# A nanobody against an Acidobacteriota diguanylate cyclase

The nanobody covers a mostly helical surface of a diguanylate cyclase from Acidobacteriota, where acidic side chains and arginines lie beside a hydrophobic patch. All structures and binding effects here are computed, and none is measured.

Target sequence: MSGETGIRDLLTGLFTRDYFDEVIGRELERSRRHGISLSVLSVVIVNLEELEAGQEGRGVEVIVETAKALQRNLREADTVFRWDEDEFLALLFGTDAPSCRRKVEQLATLFRLWREGNGPVPAPVKVRLGAATHEKDIVFAAVLQAARAAARQQTRV

Starting nanobody: EVQLVESGGGLVQAGDSLRLSCTASGRLSSNFAMAWFRQAPGKEREFVSVITLTSLRTDYADSVRGRFSISADSAKNTVYLQMNSLKPEDTAVYYCAVALRVIWSRVRRTDFYDHWGQGTQVTVSS

A model of the two together, with the target as the first chain:
Amino acid sequence: MSGETGIRDLLTGLFTRDYFDEVIGRELERSRRHGISLSVLSVVIVNLEELEAGQEGRGVEVIVETAKALQRNLREADTVFRWDEDEFLALLFGTDAPSCRRKVEQLATLFRLWREGNGPVPAPVKVRLGAATHEKDIVFAAVLQAARAAARQQTRV
Amino acid sequence: EVQLVESGGGLVQAGDSLRLSCTASGRLSSNFAMAWFRQAPGKEREFVSVITLTSLRTDYADSVRGRFSISADSAKNTVYLQMNSLKPEDTAVYYCAVALRVIWSRVRRTDFYDHWGQGTQVTVSS
């Protein structure tokens, strides 16, 4: 596992972060060439350490179930990456800002059930979401950073 | 076709800080890696640090981890190396390098990089 450049994460079957770095340049050029909107969604399991500490194997279970939920609730054209132990990233190709906001609202409703203990494990699972849409004239690094920061801050005001 | 301009080297005392910069221009891909390597007299060029310009992913050689920090201004295709707590062992010519594709498992290798700067001398006196 360590040191191997892989396309798929063995635990979740999602694309790896290494693969994201390999393909993102081509995806950005395609988006620019065709004038197609691209949104970024960051998904963080903020209490993963708590869940793993509470019962052996629960962290793995939650990671797998979160990956499944994202795949079921995003289109085949959307690409989901395992970004870090507790983090997933999705590229929403052809998704403008209003559509991205609607998708985030959908997922937030789903994950609110998980937060209340009504998700895939008998424990509260706290999933936070952040998103940003790549607009013309904005450097993509800033869009990615904004999405990831929003997921970590989770402003509820 | 790709040009790299380094700056910021100099002579400093042990314990001091320096900040290097490198600006890439020319025909750049939408995602690329920029790295710093260094070469001390009589030694081979060695990896120091790397950053990717789209995801801002970083890595460091063990000898500099915690003392050096790499950052980027992606809009300007410019990377910075903040070098703190400098030691005489850090004395070297520092080279900026660019790889026009990112394969993370290979970013520490000199032969992965397509383009190199002229280098900037850093001298740390005791």

Numbering is sequential along each chain and follows no antibody scheme. The target's charged residues at the site are R17, D18, D21, E22, E29 and R32, and its hydrophobic ones include F20, I24, L28, W83 and F140. Each trial mutates the template, meaning the best design so far, and is compared with it. All mutations are in the nanobody.

## CDR2 and CDR3

Trial 1 is S55→N + R57→L in CDR2. S55 hydrogen-bonds to target D21 and rests against W83, while R57 forms salt bridges with target D18 and D21 and lies along R17, a like charge. Predicted affinity falls sharply. The variant cannot be placed reliably on the target. Disturbing two partners of D21 at once may be responsible.

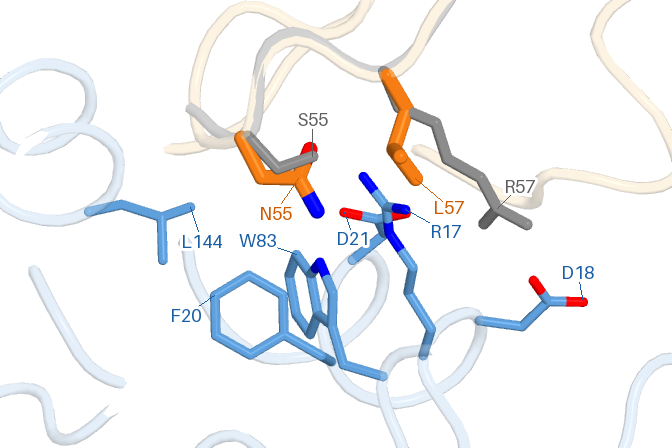
S55→N + R57→L, laid onto the starting pose near target R17, D18, D21 and W83, with old side chains gray, new ones orange and target residues blue. Each close-up shows one of several predicted models, with close polar atoms joined by dashes; the text goes by what most predictions agree on, which may be fewer bonds.

Trial 2 makes S105→R + F112→N in CDR3, where S105 grazes target G3 and F112 has no stable contact. Predicted affinity holds about level, and the template stays. Neither new side chain engages the target consistently, which probably explains the indifference.

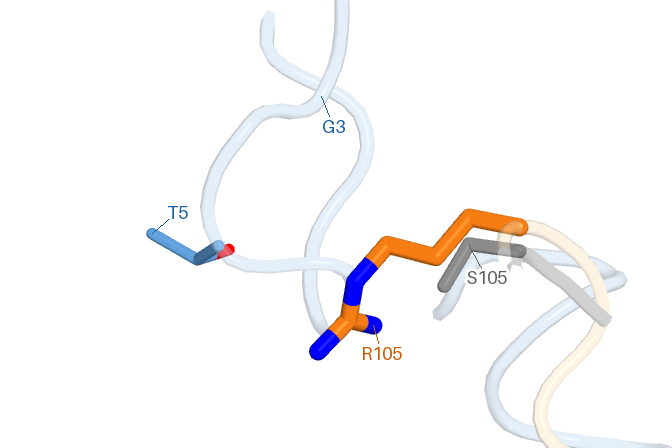
S105→R near target G3 and T5.

## CDR1 and the helix edge

In trial 3, S30→D replaces a CDR1 serine that lies against target G25 and hydrogen-bonds to E29. The variant is a better predicted binder and becomes the template. D30 gives up that hydrogen bond but adds contact with target L28 and a salt bridge to R32. The new charge pair is the likely gain.

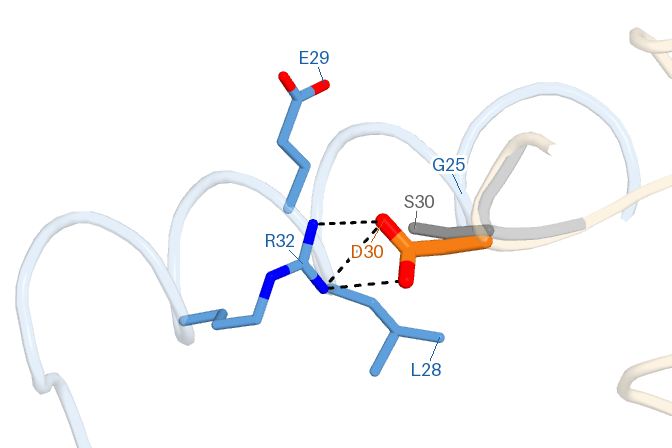
S30→D with target G25, L28, E29 and R32.

Trial 4 combines D30→G + L53→Y. D30 meets target G25, L28 and R32, and L53 in CDR2 only brushes target A141. Predicted affinity falls. Glycine keeps just a faint contact with G25, and tyrosine merely skims target V139 and A141. The lost salt bridge is a plausible cause, though either mutation could contribute.

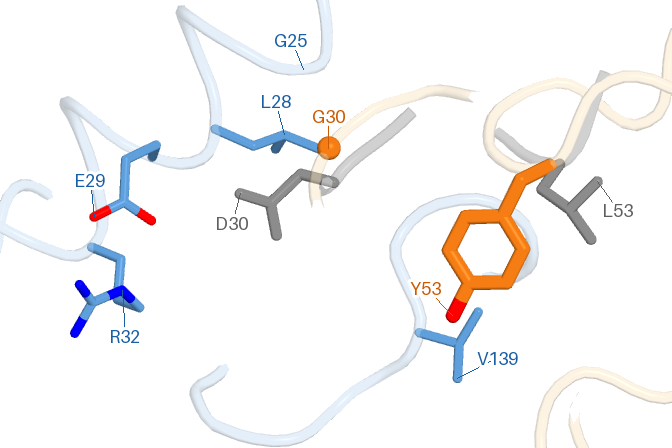
D30→G + L53→Y with target G25, L28, R32 and V139.

Trial 5, D30→E + L56→S, changes the partner of target R32 and a CDR2 leucine that leans on target Q145. The result is a poorer predicted binder. E30 keeps the salt bridge but also presses against target E29, another acid, while S56 has no lasting contact. Charge repulsion or lost packing could account for the drop.

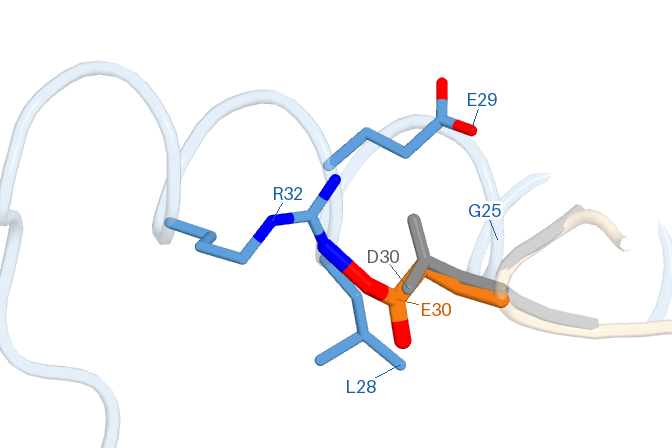
D30→E with target G25, L28, E29 and R32.

## Around target D21

Trial 6 tests V102→N, at a CDR3 valine that sits against target D21. Predicted affinity falls steeply, and no dependable binding arrangement emerges. Asparagine is similar in size but polar and unbranched at the beta carbon, so valine's shape or nonpolar surface may matter here.

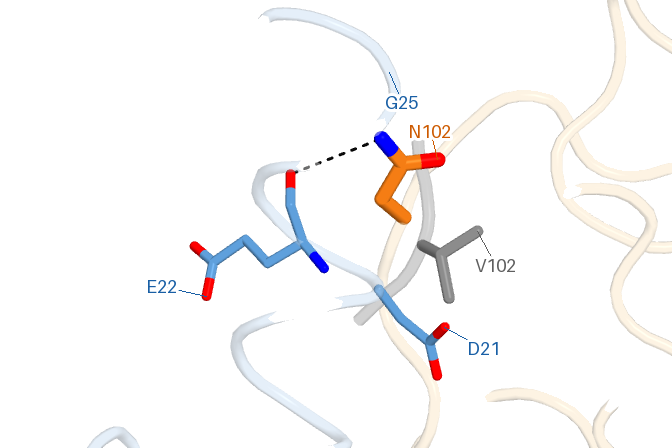
V102→N near target D21, E22 and G25.

In trial 7, R57→Y replaces the arginine that bridges target D18 and D21. This is a much poorer predicted binder. The tyrosine lies against target M1 and R17 and bonds to neither aspartate. New hydrogen bonds, from nanobody T52 to target D21 and from the W104 backbone to target E22, apparently cannot compensate.

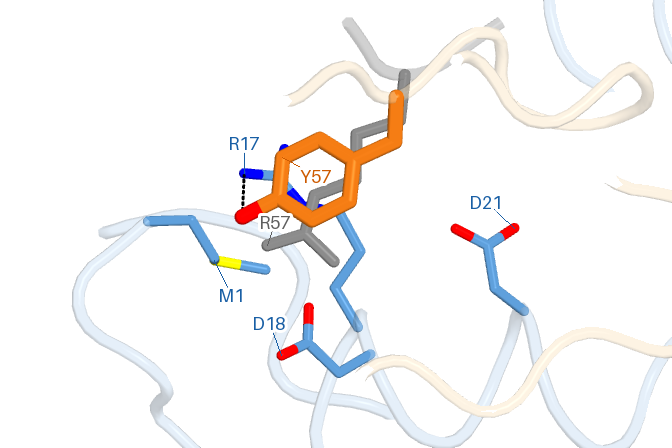
R57→Y with target M1, R17, D18 and D21.

Trial 8 pairs D30→E + S55→N, altering the salt bridge to target R32 and the serine that meets target D21 and W83. Predicted affinity falls. Both new residues keep the old contacts, with E30 adding target E29 and N55 adding target F20. Both variants carrying E30 do worse, which hints that the longer acid fits less well, but neither isolates it.

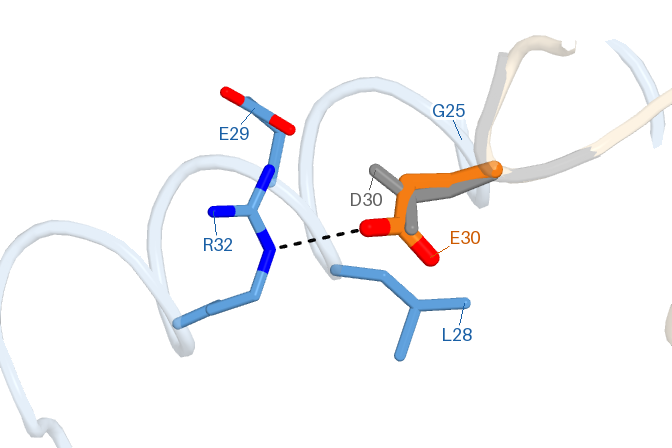
D30→E beside target G25, L28, E29 and R32.

Trial 9 is D30→S + R57→L, at the residues that pair with target R32 and with target D18 and D21. The variant is a poorer predicted binder. S30 still touches G25 and L28, and L57 rests on R17 and D18, but their salt bridges are gone. Nanobody N31 and T52 gain hydrogen bonds to D21. Undoing trial 3 could itself explain a loss, so leucine's share is uncertain.

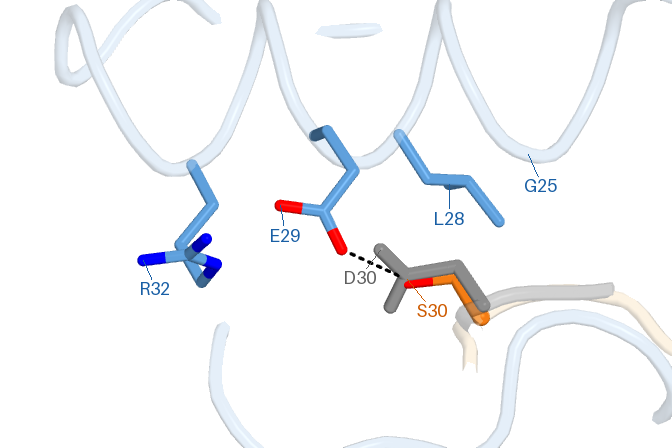
D30→S with target G25, L28, E29 and R32.

## The hydrophobic patch and its neighbours

Trial 10 makes T54→I in CDR2, where the threonine contacts target I24 and F140. Predicted affinity rises, and this design is the new template. Isoleucine meets the same two residues, probably suiting them better because it offers more hydrocarbon and no hydroxyl. The gain comes even though nanobody D30 loses contact with target L28 and R57 loses its salt bridge to D21.

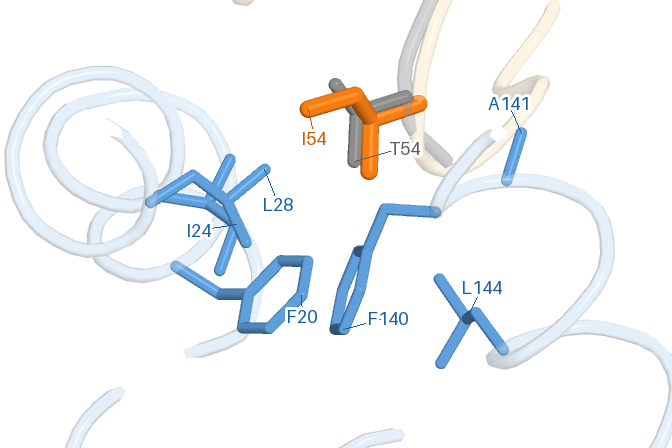
T54→I among target F20, I24, L28 and F140.

Trial 11 is N31→S + L56→G. N31 in CDR1 hydrogen-bonds to the backbone of target D21 and touches I24, and L56 rests on target Q145. A poorer predicted binder results. S31 only grazes target D21, I24 and G25, and G56 hardly reaches target R17. Both replacements seem too short to hold the old contacts, though their effects cannot be separated.

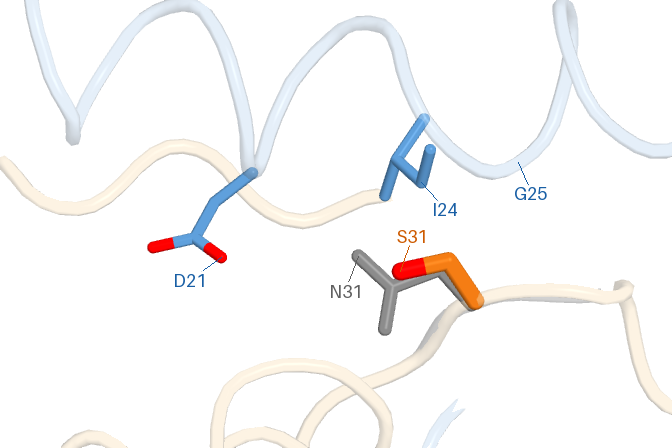
N31→S with target D21, I24 and G25.

Trial 12, T52→V + I54→V, changes a CDR2 threonine in light contact with target D21 and the isoleucine on target I24 and F140. Predicted affinity is about unchanged, so the template stays. V52 sits more firmly against D21, V54 adds target F20, and nanobody R57 regains its D21 salt bridge. The two valines may be individually neutral or may offset each other.

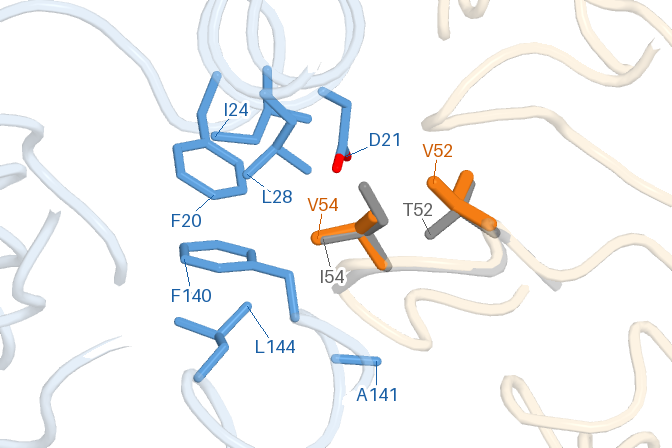
T52→V + I54→V with target F20, D21, I24 and F140.

In trial 13, R57→Q replaces an arginine that now pairs only with target D18 and still lies close to R17. The variant is a comparable predicted binder and is not carried forward. Q57 keeps contact with R17 and hydrogen-bonds to both target D18 and D21. A neutral amide seems able to trade the salt bridge for hydrogen bonds and relief from repulsion, whereas tyrosine and leucine bond to neither acid.

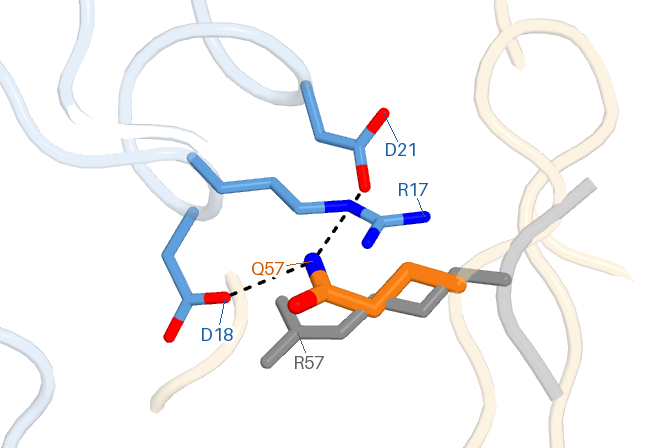
R57→Q with target R17, D18 and D21.

## The CDR3 and CDR2 contacts with the acidic face

Trial 14 tries V102→R, again at the valine against target D21. Predicted affinity drops a long way. The arginine lies on target E22 without forming a salt bridge, and CDR1 shifts: nanobody D30 loses target G25 and R32, while nanobody R27 comes near that same R32. The long side chain appears to upset the fit despite its complementary charge.

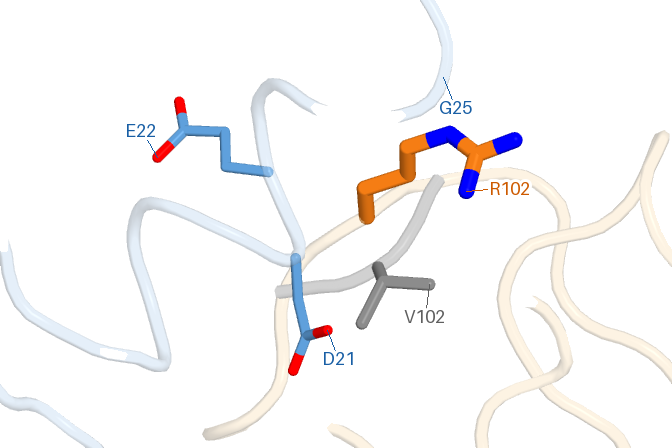
V102→R with target D21, E22 and G25.

Trial 15 puts V102→L at that same contact with target D21. It is a far poorer predicted binder. Leucine still touches D21, so the contacts do not explain the loss. Taken with asparagine and arginine, it suggests a need for valine's compact, beta-branched shape.

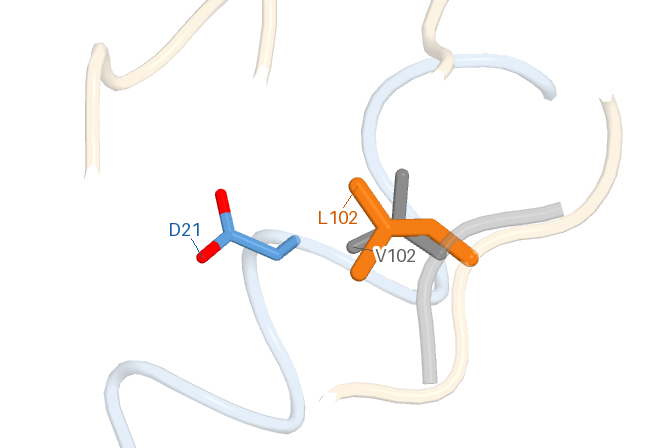
V102→L against target D21.

Trial 16, S105→F, changes a serine with no stable target contact in this template. Predicted affinity falls. The ring only brushes target T5, and nanobody R57 loses its packing against target R17. The cause is unclear, since arginine at 105 was tolerated in trial 2.

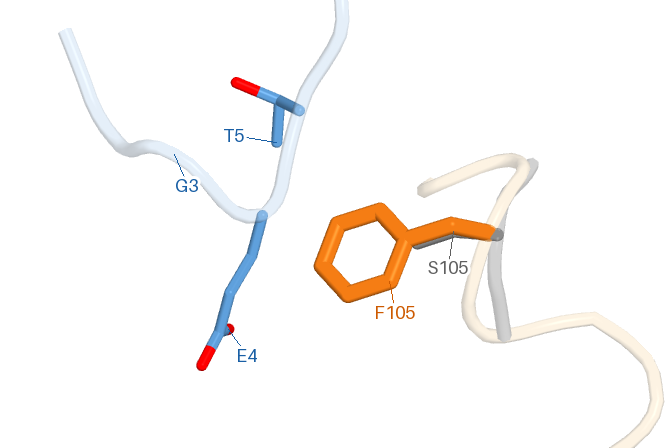
S105→F near target G3, E4 and T5.

Trial 17 combines T52→I + R57→Q. T52 lightly touches target D21, and R57 lies along target R17 and pairs with D18. The variant is a better predicted binder and becomes the template. I52 packs against D21, and Q57 hydrogen-bonds to D18 and D21. In CDR3, W104 gains a hydrogen bond to D21 and V102 reaches target E22. Because R57→Q alone made little difference, the gain points to I52, perhaps through closer packing and possibly only alongside Q57.

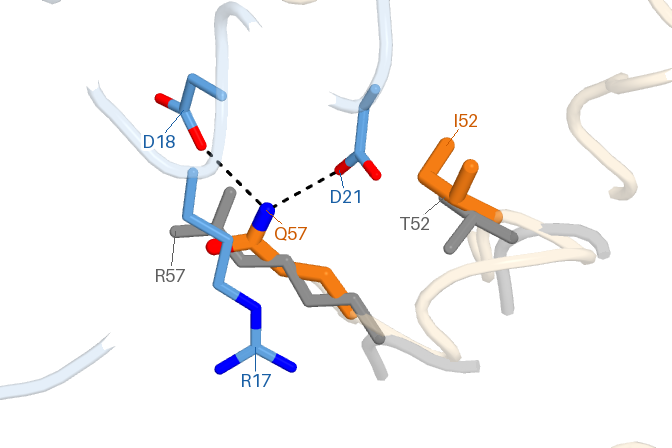
T52→I + R57→Q with target R17, D18 and D21.

## What the target wants

The best design comes from trial 17. It carries S30→D + T52→I + T54→I + R57→Q and is a far better predicted binder than the start, with a confidently modelled interface.

Final nanobody: EVQLVESGGGLVQAGDSLRLSCTASGRLSDNFAMAWFRQAPGKEREFVSVIILISLQTDYADSVRGRFSISADSAKNTVYLQMNSLKPEDTAVYYCAVALRVIWSRVRRTDFYDHWGQGTQVTVSS

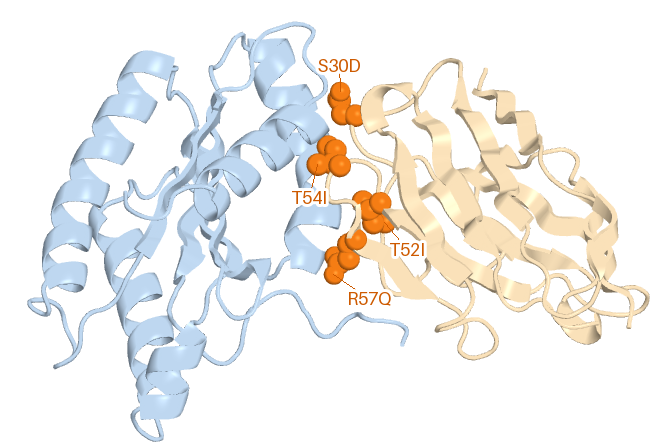
The final complex, with the target pale blue, the nanobody pale orange and side chains that differ from the start as orange spheres.

The predictions favor a binder built around target D21. Nanobody S55, Q57 and W104 hydrogen-bond to it, N31 bonds to its backbone, and I52 and V102 pack against it. Position 57 appears to need a polar side chain that reaches the target's aspartates, with glutamine serving as well as arginine. On either side, the predictions favor a branched hydrophobic residue at 54 for target F20, I24 and F140, and aspartate at 30 for target R32.

They argue most strongly against replacing V102 or putting tyrosine at 57, and offer no support for a bulky residue at 105. Glutamate at 30, leucine at 57, asparagine at 55 and smaller residues at 31 or 56 also look unfavorable, although these appear only in paired mutations.